Q: What is the target?

A: It is an FKBP-type peptidyl-prolyl cis-trans isomerase from Arcobacter arenosus, or possibly one domain of it. The site spans strands, loops and short helical stretches, mixing hydrophobic and polar side chains.

Q: Here is the target sequence: MAIENNQMVAINYELKIGGEVIDSNMGKDALEFAFGAGQLIPGLESRIQDMKEGDSREISVPCQEAYGEYNEEAKQMVPKEQFGDLELQVGMPLQAQGQDGNPIQVTVAAINDADVEIDFNHPLAGKDLNFSITVQTIK

And here is the starting design, a 68-residue minibinder: QEYELRYIYVEALNKDGSERIIAVPVLVPVEIIKQNKGKFPLSEKYRKMYERQKELYKRYLEEKKKQQ

Here is the predicted structure of the unmutated complex.
């Protein structure tokens, strides 16, 4: 039987991009989420829906079903001095927070003489994701 | 194309060596915000960064109240 919307699912995962492990909760407490509530990337949810408790699966998710395509125009130049004495580095993660209280992660894409280019794309935008998934519980 | 004003909060030093929080304004395309809305972060690394940012925001608000 398939996992239904609003069931609580607990998973352990290992995420790879290009063979490199980027993130994992293997050997730690499982990640719990409500299925069908937009809490997990859609391409992963759709590919675990027929799994049962105790199942393990290797899953490839195209970027369009994960964090989306990379948007070349989603960048902004910001005067370097607005960051005060913070030492900026290319690849440095920052957070852009709005009034809804939920920040998005952004990245320092380039550092020039007077300006810093801030990339608003999710760090995994444009990346196909390779998961190793174990379903622990379905409630 | 629509944009939403957001702030990057960072620590900076005053001339007397004390710390303050700076709010760096950025205009984020609404499409990016929609794309990120509702997705659950898979990484504990990003959760720690998220919690740190909320702390800096809280400190910024407290410092702003003192200036009024």
């Amino acid at each position: 039987m398939a996992i239904e919307n609003n069931q609580m699912v607990a998973i352990n995962y290992e995420l790879k991009i290009g063979g490199e492990v980027i993130d994992s909760n293997m050997g730690k407490d499982a990640l719990e989420f409500a299925f069908g509530a937009g809490q997990l990337i859609p391409g992963l949810e759709s590919r675990i829906q027929d799994m049962k408790e105790g199942d393990s699966r290797e899953i490839s998710v195209p970027c369009q079903e994960a964090y989306g395509e990379y948007n070349e125009e989603a960048k902004q130049m910001v005067p370097k001095e607005q960051f005060g004495d913070l030492e900026l580095q290319v690849g440095m993660p920052l957070q852009a927070q709005g009034q809804d209280g939920n920040p998005i992660q952004v990245t320092v894409a380039a550092i020039n003489d007077a300006d810093v280019e801030i990339d608003f794309n999710h760090p995994l935008a444009g990346k196909d994701l390779n998961f190793s998934i174990t379903v622990q519980t379905i409630k | 194309q629509e944009y939403e004003l957001r702030y990057i909060y960072v620590e900076a030093l005053n001339k007397d060596g004390s710390e303050r929080i700076i709010a760096v304004p950025v205009l984020v395309p609404v499409e990016i915000i929609k794309q990120n809305k509702g997705k659950f972060p898979l990484s504990e690394k990003y959760r720690k960064m998220y919690e740190r940012q909320k702390e800096l925001y809280k400190r910024y608000l407290e410092e702003k109240k003192k200036q009024q």

How are mutants judged?

A: Each is built on the best design so far, the incumbent, and compared with it. Every structure and effect comes from computer prediction, not measurement.

Q: What do V26W and Y46H do together?

A: The binder's V26, on strand 2, rests against target Q76 and F120, and its Y46, on helix 2, against target Q105. The pair is predicted to be severely damaging. No reliable binding mode emerges. Tryptophan may be too bulky for the valine's space, but either mutation could be responsible.

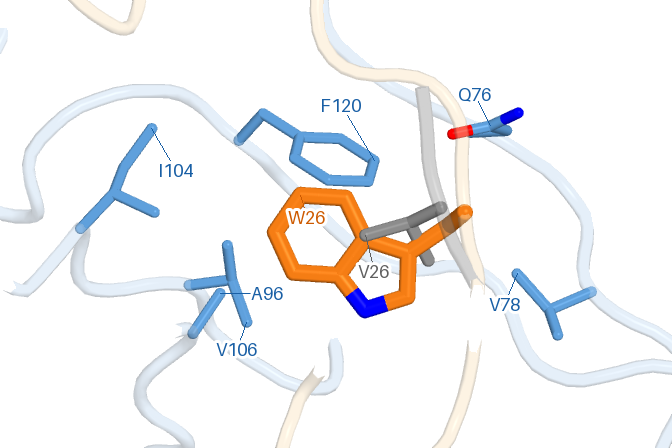
V26W near target Q76, V78 and F120, with the old side chain gray, the new one orange and target residues blue. Here and below, any dashes link polar atoms that lie close in one sampled model; some don't hold up in repeat predictions, and the text doesn't count them.

Q: What about I8F?

A: Binder I8, on strand 1, lies against target L94 and A96. The mutant is expected to reduce affinity sharply. It cannot be placed with confidence, perhaps because a rigid ring overfills a space suited to isoleucine.

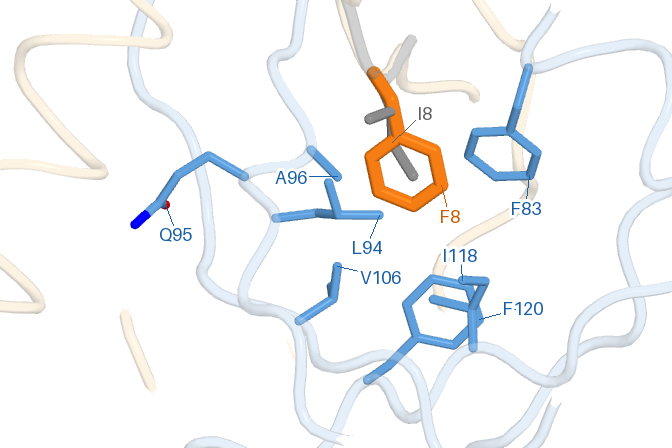
I8F with target F83, L94 and A96.

Q: And V28W with Q53E?

A: On binder strand 2, V28 contacts target I104 and F120; on helix 2, Q53 contacts target Q95 and P103. The calculation strongly disfavors this mutant. Its position on the target is uncertain. Crowding by tryptophan is plausible, though the added charge could also contribute.

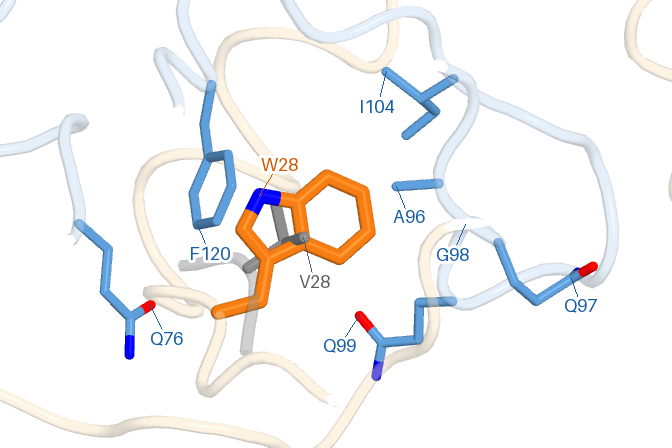
V28W with target A96, I104 and F120.

Q: How does E11A fare?

A: Binder E11, on strand 1, only grazes target L86. The mutation is predicted to be tolerated, with no real change. Alanine is equally peripheral, so the glutamate probably adds little.

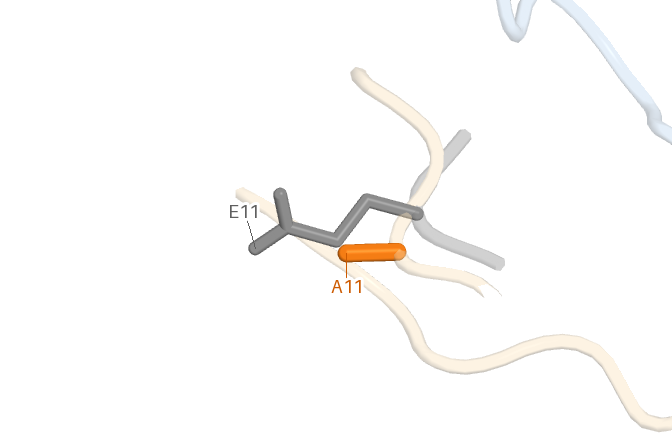
E11A, with no target residue close enough to draw.

Q: What happens with L13R?

A: Binder L13, also on strand 1, just brushes target D85. The mutant performs about like the incumbent in silico, so it is not kept. Arginine forms no salt bridge with D85 and apparently sits too far out to matter. Elsewhere, binder N36 trades target I104 for H122.

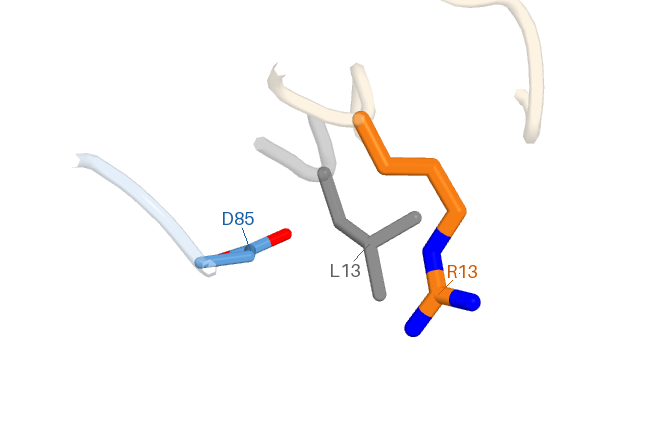
L13R beside target D85.

Q: What does Y9D do?

A: The ring of binder Y9, on strand 1, leans on target Q97. The mutation is expected to reduce affinity. Aspartate scarcely reaches target Q95 and Q97, suggesting that the ring supplies useful surface. Farther away, binder L42 loses its hold on target Y13.

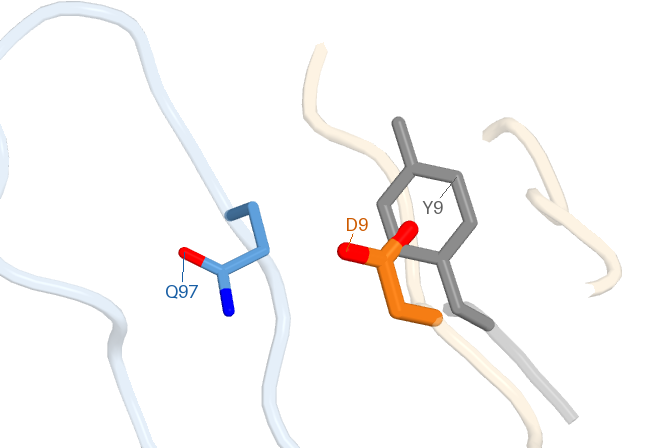
Y9D beside target Q97.

Q: And F40I?

A: F40, in the binder's loop between its helices, touches target L31 and Q39 and shares a backbone hydrogen bond with Q39. This mutation is predicted to be advantageous, and the mutant becomes the incumbent. Isoleucine keeps the Q39 contacts and meets target F33 instead of L31. A compact, branched side chain seems to fit better, even though a few contacts elsewhere disappear.

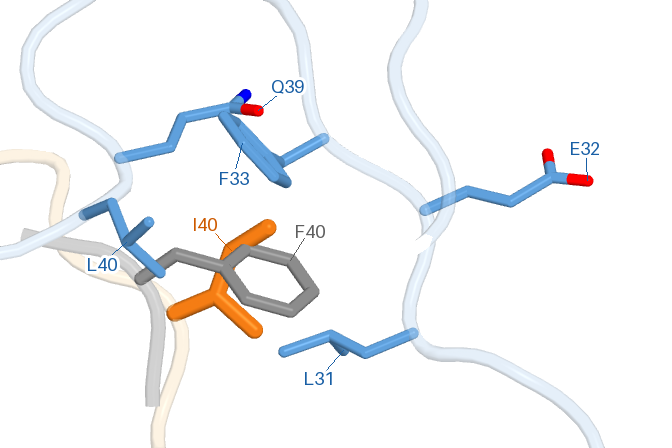
F40I with target L31, F33 and Q39.

Q: What about R6Y?

A: Binder R6, on strand 1, lies along target A96, Q97 and G98, hydrogen bonds to the backbone of A96 and N102, and forms a salt bridge with D100. The mutant outperforms the incumbent in silico, so Y6 joins I40. Tyrosine gives up those polar bonds but keeps the packing and adds target I104. Covering nonpolar surface may be worth more than bonds for which water competes.

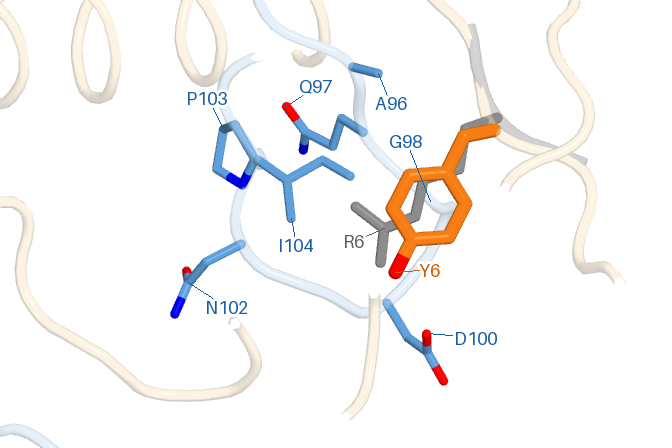
R6Y with target A96, Q97, G98, D100 and I104.

Q: How do K39R and Q53E fare together?

A: The binder's loop residue K39 touches target Q39 and I41, while its Q53 rests on target Q95 and P103. The pair is disfavored by the calculation. Arginine adds target L40 and a hydrogen bond to the backbone of A66, and glutamate keeps the glutamine's partners, so the contacts do not explain the decline. Q53E is shared with an earlier unfavorable pair but never appears alone.

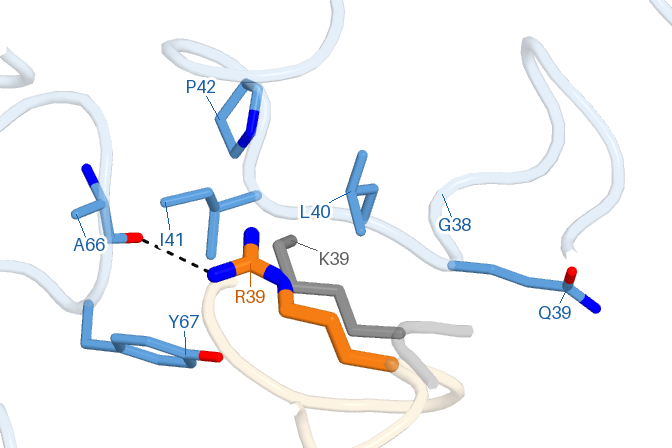
K39R with target Q39, L40, I41 and A66.

Q: What does I40Q do?

A: Binder I40 sits against target F33 and Q39, with a backbone hydrogen bond to the latter. Glutamine here is predicted to be damaging. It keeps only a faint touch on Q39. With isoleucine ahead of both phenylalanine and glutamine, this spot appears to prefer a compact hydrophobic group.

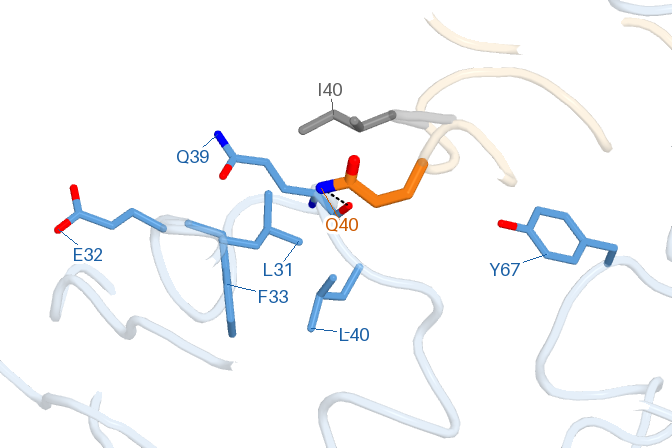
I40Q with target L31, F33 and Q39.

Q: And L27M with P29Y?

A: Both lie on binder strand 2, where the backbone of L27 hydrogen bonds to target Q76 and P29 nestles against target A74 and F120. The mutant underperforms in silico. Methionine preserves the hydrogen bond, whereas tyrosine loses both proline contacts and merely skims target N71. That makes P29Y the likelier cause, though it is not isolated.

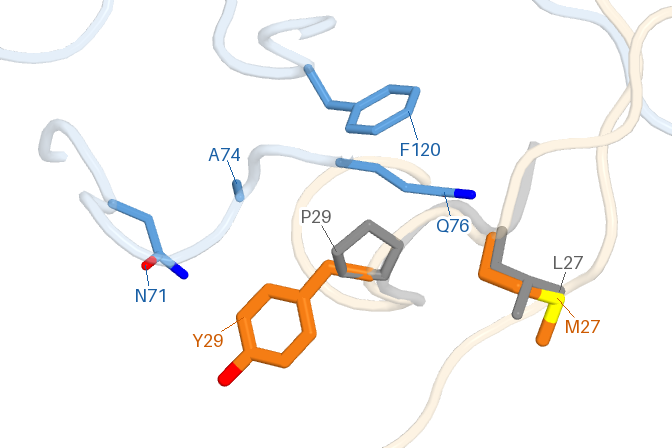
P29Y and L27M with target N71, A74, Q76 and F120.

Q: What comes of K37E with L42F?

A: In the binder's loop, K37 hardly meets target G38, while L42 contacts target Y13 and F131 and hydrogen bonds to Y13 through its backbone. The pair is expected to enhance affinity, and both mutations are carried forward. Phenylalanine keeps those contacts and adds target L31, L40 and L44, plausibly filling a hydrophobic pocket. Glutamate touches target N102 and hydrogen bonds to its backbone, and binder Y57 gains hydrogen bonds to target D100. This comparison alone cannot divide the credit.

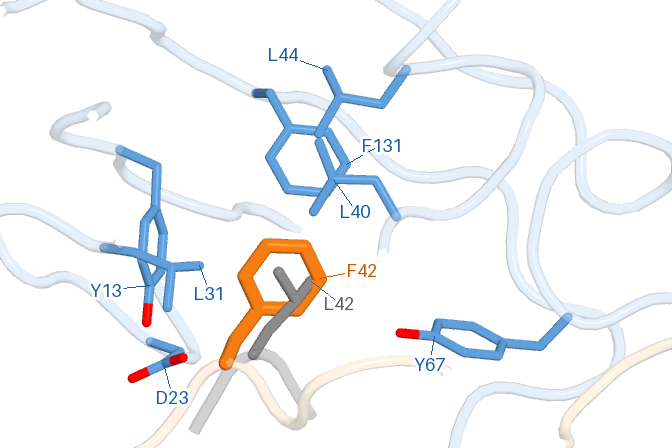
L42F with target Y13, L31, L40, L44 and F131.

Q: What about Y3R with N36Y?

A: Binder Y3, on strand 1, has no consistent target partner, and N36, on helix 1, touches target I104. The calculation disfavors the combination. Arginine only skirts target E73, K75 and F120. The new tyrosine adds target H122 and a hydrogen bond to the backbone of Q105, but binder E37 loses target N102, which may offset those gains.

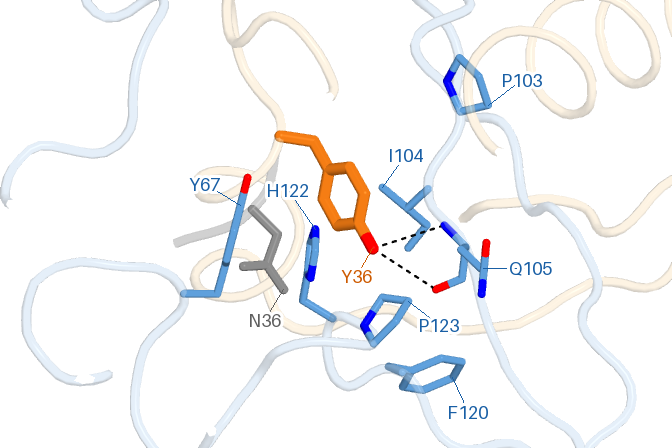
N36Y with target I104, Q105 and H122.

Q: What does the reversal F42L do, with E37 left in place?

A: Binder F42 touches target Y13, L31, L40, L44 and F131. Restoring leucine is expected to reduce affinity. Of those partners, only Y13 and F131 remain, and binder E37 also lets go of target N102. The ring therefore contributes to the predicted gain, probably by filling the pocket and perhaps by steadying the loop. The value of E37 itself remains unsettled.

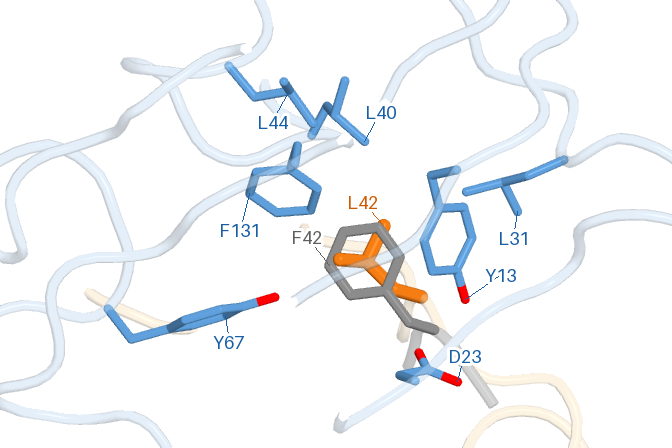
F42L with target Y13, L31, L40, L44 and F131.

Q: And N36Y by itself?

A: Binder N36 again starts against target I104. This mutant underperforms the incumbent in silico. Tyrosine reaches target H122 and the Q105 backbone as before, while binder E37 loses target N102 and binder P29 loses target A74. N36Y is thus unfavorable without Y3R, possibly because its bulk displaces neighboring contacts.

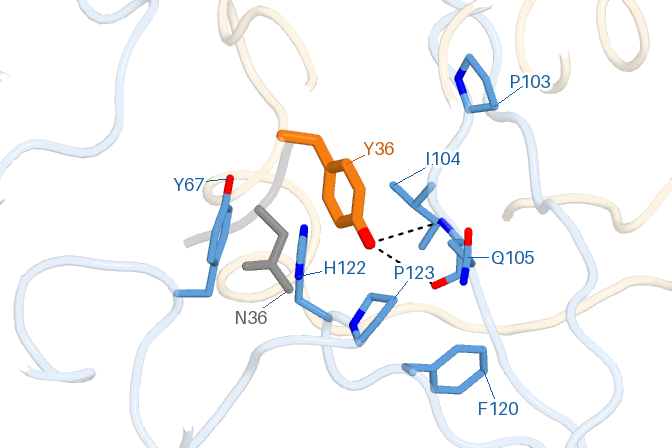
N36Y with target I104, Q105, F120 and H122.

Q: How does I8D fare?

A: In the incumbent, binder I8 sits among target F83, L94 and A96. The calculation disfavors aspartate by a wide margin. No dependable complex is predicted, and burying a charge in this nonpolar patch is probably costly. Taken with I8F, this suggests that both shape and hydrophobicity matter here.

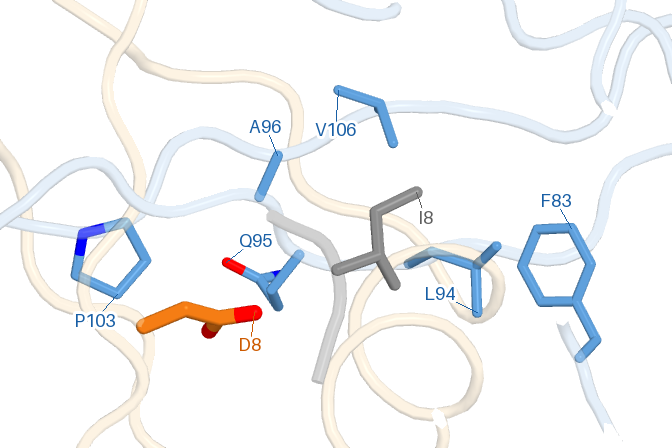
I8D, laid onto the earlier design's pose, with target F83, L94 and A96.

Q: What happens with L27Y?

A: Binder L27 meets target Q76 through a backbone hydrogen bond. Tyrosine is predicted to be tolerated, with no clear gain, and the incumbent stays. The bond persists, as it does with methionine, presumably because it needs no particular side chain.

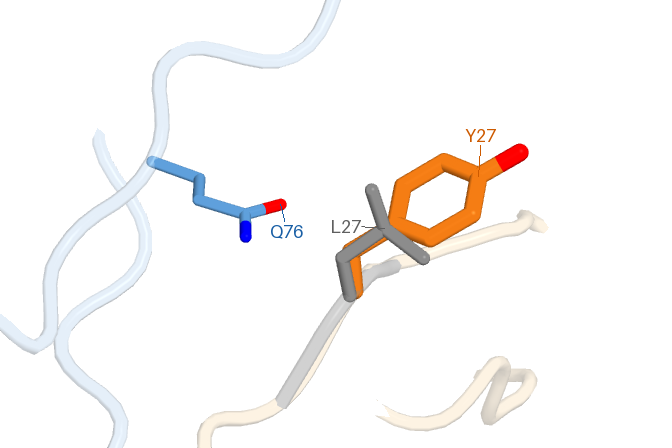
L27Y beside target Q76.

Q: Which design is best overall?

A: The one carrying R6Y, K37E, F40I and L42F. It far outperforms the starting design in silico, and its interface is predicted with confidence.

Its sequence is: QEYELYYIYVEALNKDGSERIIAVPVLVPVEIIKQNEGKIPFSEKYRKMYERQKELYKRYLEEKKKQQ

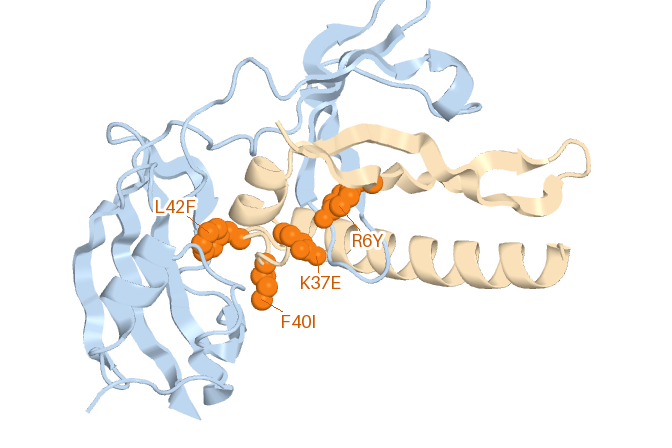
The whole final complex, with the target pale blue, the binder pale orange and side chains that differ from the start as orange spheres.

Q: So what does this target want from a binder?

A: The predictions favor well-fitted hydrophobic side chains in two regions. In the binder's loop, they prefer compact isoleucine at 40 against target F33, and phenylalanine at 42 in the pocket lined by target Y13, L31, L40, L44 and F131. On the binder's strands, they prefer tyrosine at 6 reaching target I104, isoleucine at 8 against target F83, L94 and A96, and tyrosine over aspartate at 9. Binder V26, V28 and P29 cover target F120 and seem best kept small, although that evidence comes only from paired mutations.

Backbone hydrogen bonds from binder positions 7, 27, 40 and 42 complete the modelled interface, while the substitutions at 11, 13 and 27 make little difference on their own. The predictions argue against an aromatic ring or a negative charge at binder position 8, polar glutamine at 40 and bulky tyrosine at 36. Extra contacts alone do not ensure a predicted gain, and the favored designs match each side chain to the space available.